User: The target is bacterial ribosome-binding factor A: MTRRTERINDLIREELSELLRRSVKDPRLQNFVTVTEVEVSPDLRYAKVFISVLGSEEEKHDVFKALESAGGFLRHELGERLGLRRIPELNFRRDDTMERADRIMRLLKQVNAGGDQGTTDEEPGEGTPEA

The starting antibody Fv is: VH: EVQLVQSGAEVKKPGESLKISCKGSGYNFTRFRIGWVRQMPGKGLEWMGDIQPFVEEITYSEKFKVQVTISADKSISTAYLQWSSLKASDTAMYYCARNYQVGGGRTALGFAYWGQGTLVTVSS VL: DIVMTQTPLSLSVTPGQPASISCRSSQSLVNEYGYSYLHWYLQKPGQSPQLLIYKVSNRYSGVPDRFSGSGSGTDFTLKISRVEAEDVGVYYCSQYNPDSDTFGQGTKVEIK

Co-folded model of the target and the binder:
Amino acid sequence: MTRRTERINDLIREELSELLRRSVKDPRLQNFVTVTEVEVSPDLRYAKVFISVLGSEEEKHDVFKALESAGGFLRHELGERLGLRRIPELNFRRDDTMERADRIMRLLKQVNAGGDQGTTDEEPGEGTPEA
Amino acid sequence: EVQLVQSGAEVKKPGESLKISCKGSGYNFTRFRIGWVRQMPGKGLEWMGDIQPFVEEITYSEKFKVQVTISADKSISTAYLQWSSLKASDTAMYYCARNYQVGGGRTALGFAYWGQGTLVTVSS
Amino acid sequence: DIVMTQTPLSLSVTPGQPASISCRSSQSLVNEYGYSYLHWYLQKPGQSPQLLIYKVSNRYSGVPDRFSGSGSGTDFTLKISRVEAEDVGVYYCSQYNPDSDTFGQGTKVEIK
Repeated sequence: MTRRTERINDLIREELSELLRRSVKDPRLQNFVTVTEVEVSPDLRYAKVFISVLGSEEEKHDVFKALESAGGFLRHELGERLGLRRIPELNFRRDDTMERADRIMRLLKQVNAGGDQGTTDEEPGEGTPEA
Repeated sequence: EVQLVQSGAEVKKPGESLKISCKGSGYNFTRFRIGWVRQMPGKGLEWMGDIQPFVEEITYSEKFKVQVTISADKSISTAYLQWSSLKASDTAMYYCARNYQVGGGRTALGFAYWGQGTLVTVSS
Repeated sequence: DIVMTQTPLSLSVTPGQPASISCRSSQSLVNEYGYSYLHWYLQKPGQSPQLLIYKVSNRYSGVPDRFSGSGSGTDFTLKISRVEAEDVGVYYCSQYNPDSDTFGQGTKVEIK
């Protein structure tokens, strides 16, 4: 992965996140969807777009149907917004990493229920996201 | 307001190096391509190339890609056009330009903002 | 690169009369989304170029409605319904594609 490819990945992720939040009128895409990662192909023809969806399996299915339906619109809007001369085709992929991490944390809390010393249930209300 | 301010006129001799600048203000510099356009005396406009400053994606016209180097410094919102060895035929006006944005578009809507131009004169 | 050919290269117009400038591309400008990134510029004497029309037919902000653009495929036209003295200068068409931008040769418009 080149530095240029990494920057393109980041640019697509940022702009697509903004599009989903502000420009797409489908409410399924505005509130329950996180773009977690973008991987452009070496020939820059395709981009894998990893999407985390919080919800039931039925809600996740509906979100991915909405994404596929909006795919042409999203690619067109990205093409006009990115300042790149070539825009890859978008391939939306499910990312369950956040749910897996949450399940692991719940399991760890169950194992540690009787031994929790000096640790609150959660960090205070402001998480510490990596910049 | 969007502004593109170019460095001043240059008088050079053949074989000398030169780097001219275009400083953008009034917008997020890293989100837009900056293009360079040559106009030889009495002639039309020629696109030379452009740069997207965030990803450092540079595209050159085939005519110019071995003759000039395009670059940018994001920290001071400035794009550059550079020659390692000037020729008399490089005598021209050089403009920088930024694309127009409607409804979020940035690249494909033409050059709405132009610098004032930098006249480069190369003579022995 | 795509070649953009303008005709005429020079045009002398009586004030108040219409003017029409043709721009022809060496290949179709229709992209995969059905759009053509074909633009028109005016360079008045001693000035930087200014955008008039973008994407074939859209007037840039502040451009009078006497300017209109049309066309498709390889053939495009800029029309000025009534030429005024302030319209004097050189008109350029241009195209954008992923590989390059290309300008036409320019059309000089003068008042008779």

Where do they meet?

Reply: On two helical stretches of the target and an adjoining loop. The heavy chain meets target R7 to E15, the light chain meets target R75 and H76, and both converge on the target loop around R85. Nothing here comes from an assay: all structures and effects on binding are model predictions. Binder residues are labelled heavy or light and numbered sequentially along each chain.

User: I'm thinking about light P to D at position 98 with light D to W at position 101. Worth it?

Reply: Probably not; binding is predicted to fall. In the starting design, light P98 rests against target R86, and light D101 forms a salt bridge with target R85. The candidate cannot be placed reliably, so losing that charge pair is only a plausible cause.

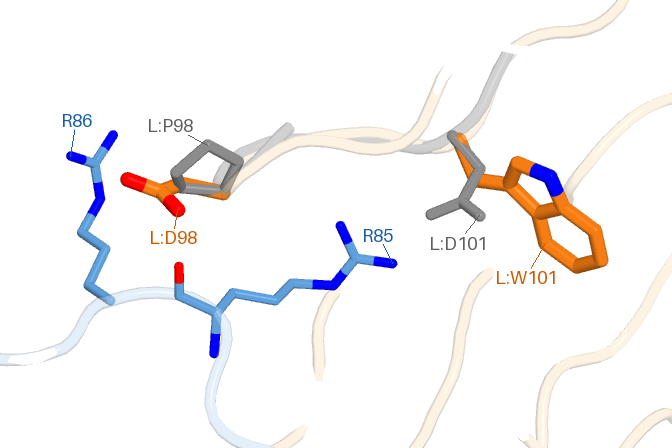
Light P to D at position 98 and D to W at position 101, overlaid on the earlier pose, with old side chains gray, new ones orange, and target R85 and R86 blue. Dashes in these pictures mark polar contacts in a single prediction; some don't hold up in repeat predictions, and the text doesn't count them.

User: Is heavy E to D at position 56 with light S to D at position 100 an improvement or a regression?

Reply: Neither; predicted binding is on par with the start. The shorter heavy D56 loses a salt bridge to target R7 and only grazes target R4, suggesting that bridge is dispensable. Light position 100 skims target R85 either way.

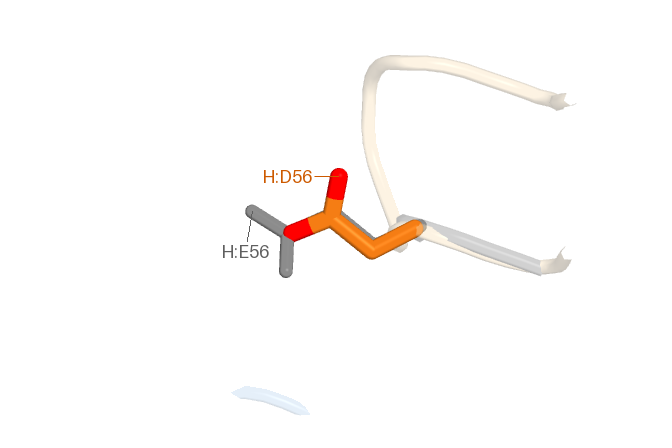
Heavy E to D at position 56, with the old binder overlaid on the new pose and no target residue near enough to draw.

User: Heavy R to F at position 33 with heavy L to Y at position 109 would impair recognition. True or false?

Reply: True; predicted binding drops sharply. Heavy R33 hydrogen-bonds to the backbone of target G83 and lies against target G83 and R85, while heavy L109 has no stable contact. No dependable pose emerges for the candidate, and the two edits' effects cannot be separated.

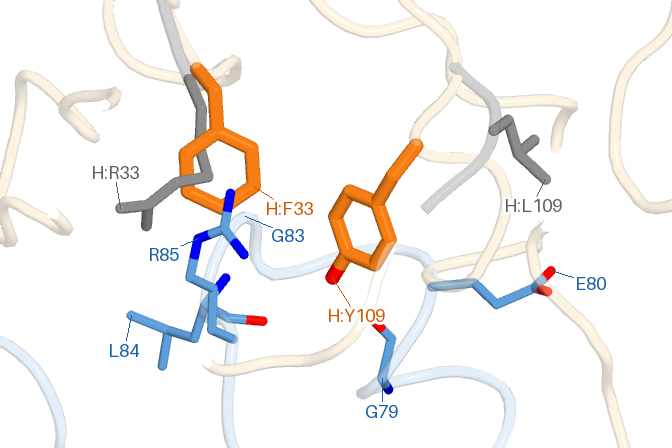
Heavy R to F at position 33 and L to Y at position 109, overlaid on the earlier pose near target G79, E80, G83 and R85.

User: Is light Y to F at position 96 expected to increase affinity?

Reply: No; no change is expected. Without its hydroxyl, the ring goes from packing against target R85 to brushing it. Elsewhere, heavy R106 gains a salt bridge to target E77 while heavy E57 leaves target L84, so gains and losses may cancel.

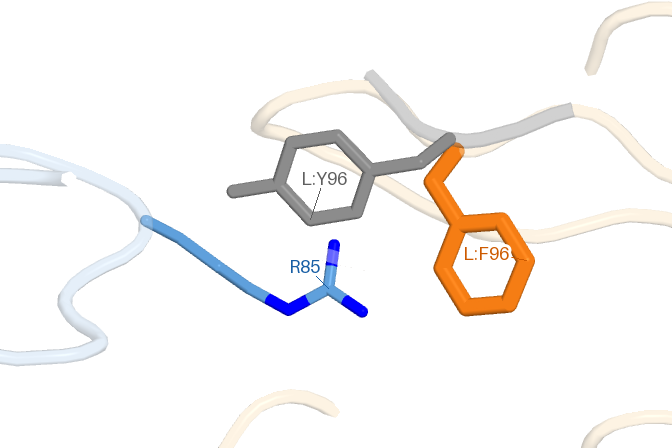
Light Y to F at position 96 beside target R85, with the old binder overlaid on the new pose.

User: Say whether light Y to R at position 37 with light S to E at position 100 raises binding.

Reply: It doesn't; predicted binding is flat. Light R37 turns a marginal contact with target E80 into a salt bridge, and light Y35 gains a hydrogen bond to the same glutamate. Light position 100 still just skims target R85. The new polar bonds may only repay the cost of displacing water.

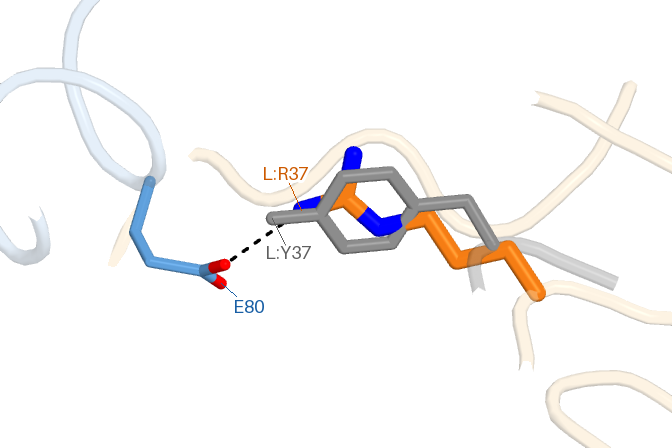
Light Y to R at position 37 beside target E80.

User: Should I prioritize heavy F to Y at position 54 with light Y to L at position 35?

Reply: Yes; predicted binding rises, and this candidate becomes the current lead. Heavy F54 lies against target L11, whereas the more polar tyrosine lies against target R7. Light L35 brushes target H76 and E80, where its predecessor has no stable contact. Either edit could supply the gain.

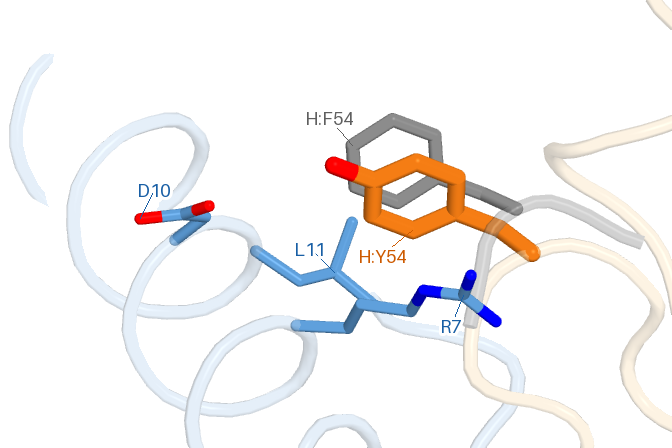
Heavy F to Y at position 54 near target R7, D10 and L11.

User: How about heavy R to Q at position 33? Worth making?

Reply: Probably not; binding is predicted to fall below the current lead's. Glutamine keeps the hydrogen bond and packing with target G83 but loses target R85. Heavy R106 also loses bonds to target E15 and E80. Holding target G83 alone appears insufficient.

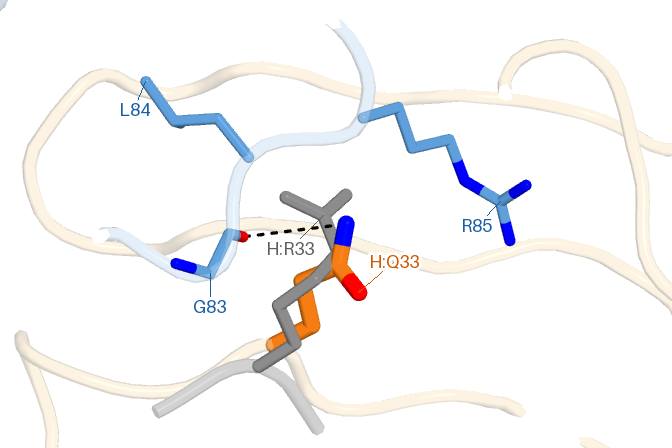
Heavy R to Q at position 33 near target G83, L84 and R85.

User: Is heavy Q to H at position 52 a step forward or back for binding?

Reply: A predicted step forward, so it joins the current lead. Histidine keeps glutamine's packing against target G83 and L84 and adds a hydrogen bond to the backbone of target L82, although heavy E57 loses contact with target L84. The rigid ring may present its polar group better to the loop.

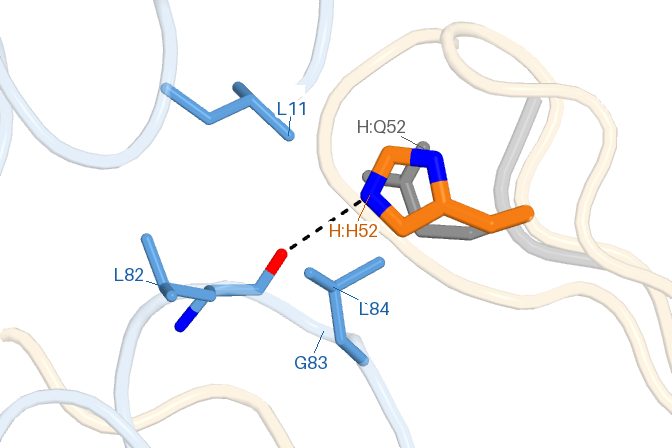
Heavy Q to H at position 52 near target L11, L82, G83 and L84.

User: Light Y to L at position 33 with light D to I at position 99 would leave recognition steady. True or false?

Reply: False; recognition is predicted to weaken. Light L33 keeps contact with target H76 and adds target R75 and I87, but light I99 gives up the salt bridge to target R86 and merely grazes target R85. The pose shifts, and several heavy chain contacts with the loop disappear. The missing acid may be responsible, though neither edit is isolated.

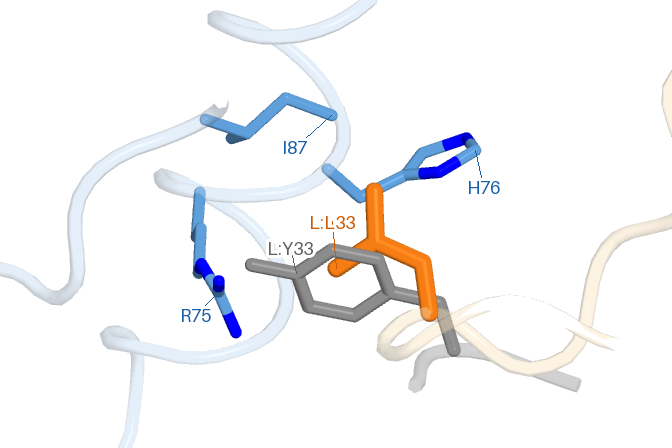
Light Y to L at position 33 near target R75, H76 and I87, with the old binder overlaid on the new pose.

User: Would you expect light Y to P at position 96 with light S to Y at position 100 to increase affinity?

Reply: No; expected affinity stays about level. Proline loses the tyrosine's packing against target R85, which light position 100 hardly reaches before or after. Heavy R106 swaps its salt bridge with target E15 for ones with target E77 and E80, perhaps compensating.

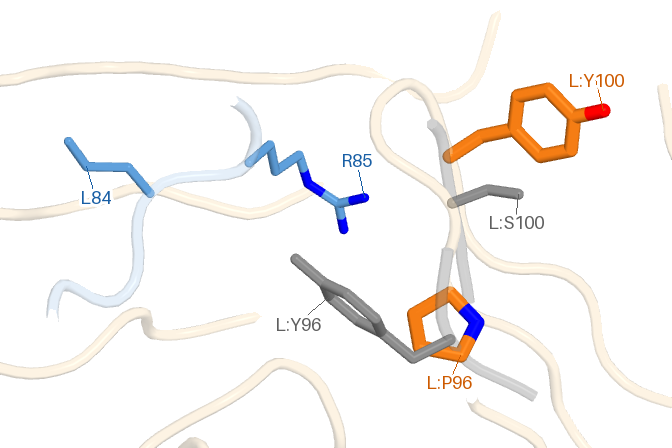
Light Y to P at position 96 and S to Y at position 100 near target L84 and R85.

User: Tell me whether heavy E to M at position 56 with light Y to F at position 33 raises binding.

Reply: It doesn't; computed binding is about the same. Heavy position 56 stays at the fringe of target R7, with methionine also brushing target R4. Light F33 keeps target H76 and adds target R75, while heavy Y54 loses a contact it makes with target L11 in the current lead. Neither the acid nor the hydroxyl seems essential.

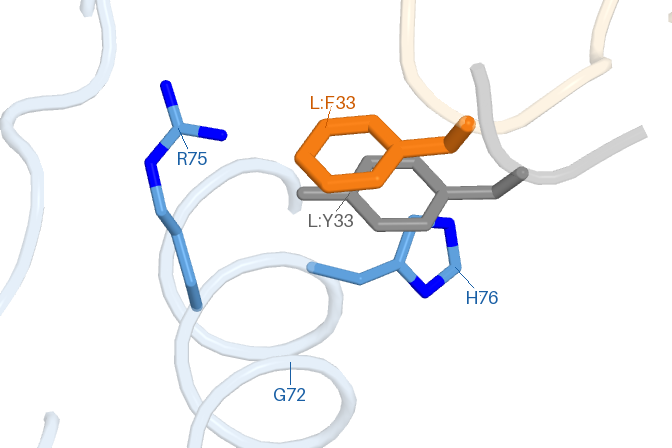
Light Y to F at position 33 near target G72, R75 and H76.

User: Does heavy R to H at position 33 deserve priority?

Reply: No, move it well down; predicted binding falls steeply. Histidine keeps the hydrogen bond to target G83 but leans on target L84 in place of R85. Heavy R106 loses bonds to target E15, E80 and R81, suggesting that the disturbance spreads to the neighbouring binder loop.

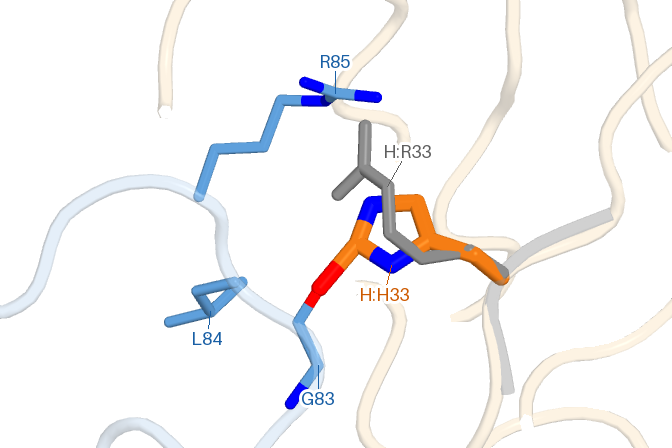
Heavy R to H at position 33 near target G83, L84 and R85.

User: I'm considering heavy R to W at position 33. Worth it?

Reply: Probably not; a large loss of binding is predicted. The candidate has no trustworthy pose, so the fate of the contacts with target G83 and R85 is unclear. A rigid indole presumably cannot mimic arginine's long, flexible, charged side chain.

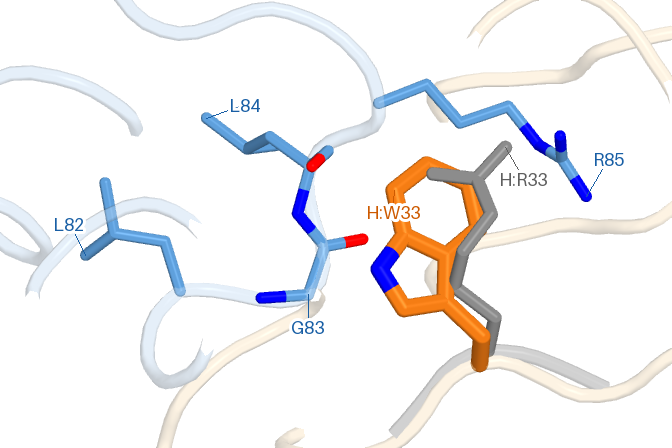
Heavy R to W at position 33, overlaid on the earlier pose near target L82, G83, L84 and R85.

User: Is heavy Y to A at position 100 with heavy L to K at position 109 an improvement or a regression?

Reply: A predicted improvement, and both edits enter the current lead. Neither old residue contacts the target consistently, nor does heavy A100, but heavy K109 hydrogen-bonds to the backbone of target G79. Lysine's amine may suit an exposed carbonyl near the helix end. Nearby, heavy G104 gains a hydrogen bond to target R81, and heavy R106 switches its salt bridge from target E15 to E77. The alanine could aid that rearrangement, so the credit belongs to the pair.

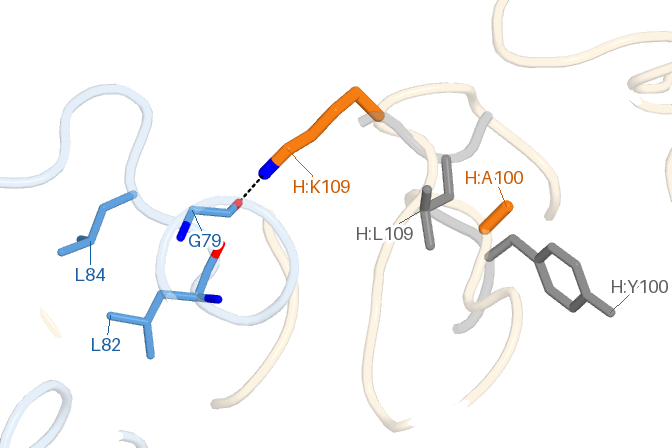
Heavy Y to A at position 100 and L to K at position 109, with target G79, L82 and L84.

User: Heavy R to S at position 31 with heavy R to Y at position 33 would improve recognition. True or false?

Reply: False; predicted binding falls. Serine forfeits heavy R31's salt bridges to target E14 and E15. Heavy Y33 still touches target G83 but loses the hydrogen bond there and the contact with target R85. New salt bridges to target R4 and E80 apparently do not compensate.

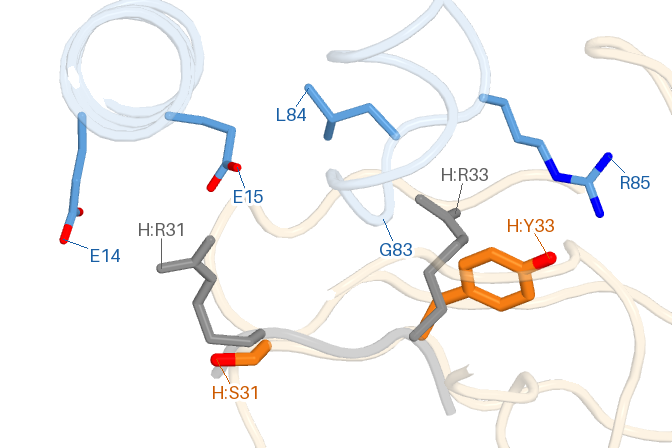
Heavy R to S at position 31 and R to Y at position 33 near target E14, E15, G83 and R85.

User: Which design ranks highest overall?

Reply: The one combining heavy Q to H at position 52, F to Y at position 54, Y to A at position 100 and L to K at position 109 with light Y to L at position 35. It is predicted to bind far better than the start, with a confidently modelled interface.

Its sequence is: VH: EVQLVQSGAEVKKPGESLKISCKGSGYNFTRFRIGWVRQMPGKGLEWMGDIHPYVEEITYSEKFKVQVTISADKSISTAYLQWSSLKASDTAMYYCARNAQVGGGRTAKGFAYWGQGTLVTVSS VL: DIVMTQTPLSLSVTPGQPASISCRSSQSLVNEYGLSYLHWYLQKPGQSPQLLIYKVSNRYSGVPDRFSGSGSGTDFTLKISRVEAEDVGVYYCSQYNPDSDTFGQGTKVEIK

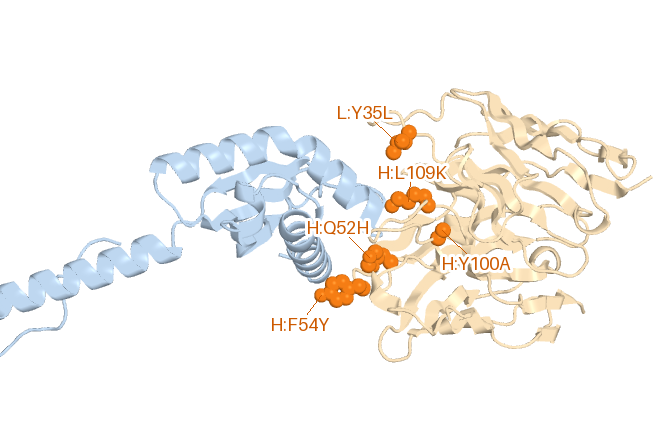
The whole final complex, with the target pale blue, the binder pale orange and side chains that differ from the start as orange spheres.

User: What does this target want from a binder?

Reply: The predictions favor a close fit around its basic loop. Heavy D50 and light D101 pair with target R85, heavy W47 packs against it, and light D99 pairs with target R86. Heavy position 33 favors arginine despite the like charge of target R85, while heavy R31 complements target E14 and E15.

They also favor histidine at heavy position 52, although its hydrogen bond to target L82 is absent from the final model. Heavy Y54 against target R7 and L11, and heavy K109 at the target backbone, are each supported only alongside a partner edit.

Heavy position 56 and light positions 96 and 100 tolerate the substitutions tried, and an extra salt bridge need not help. The predictions argue against replacing heavy R33, or trading the acids facing target R85 and R86 for hydrophobic side chains.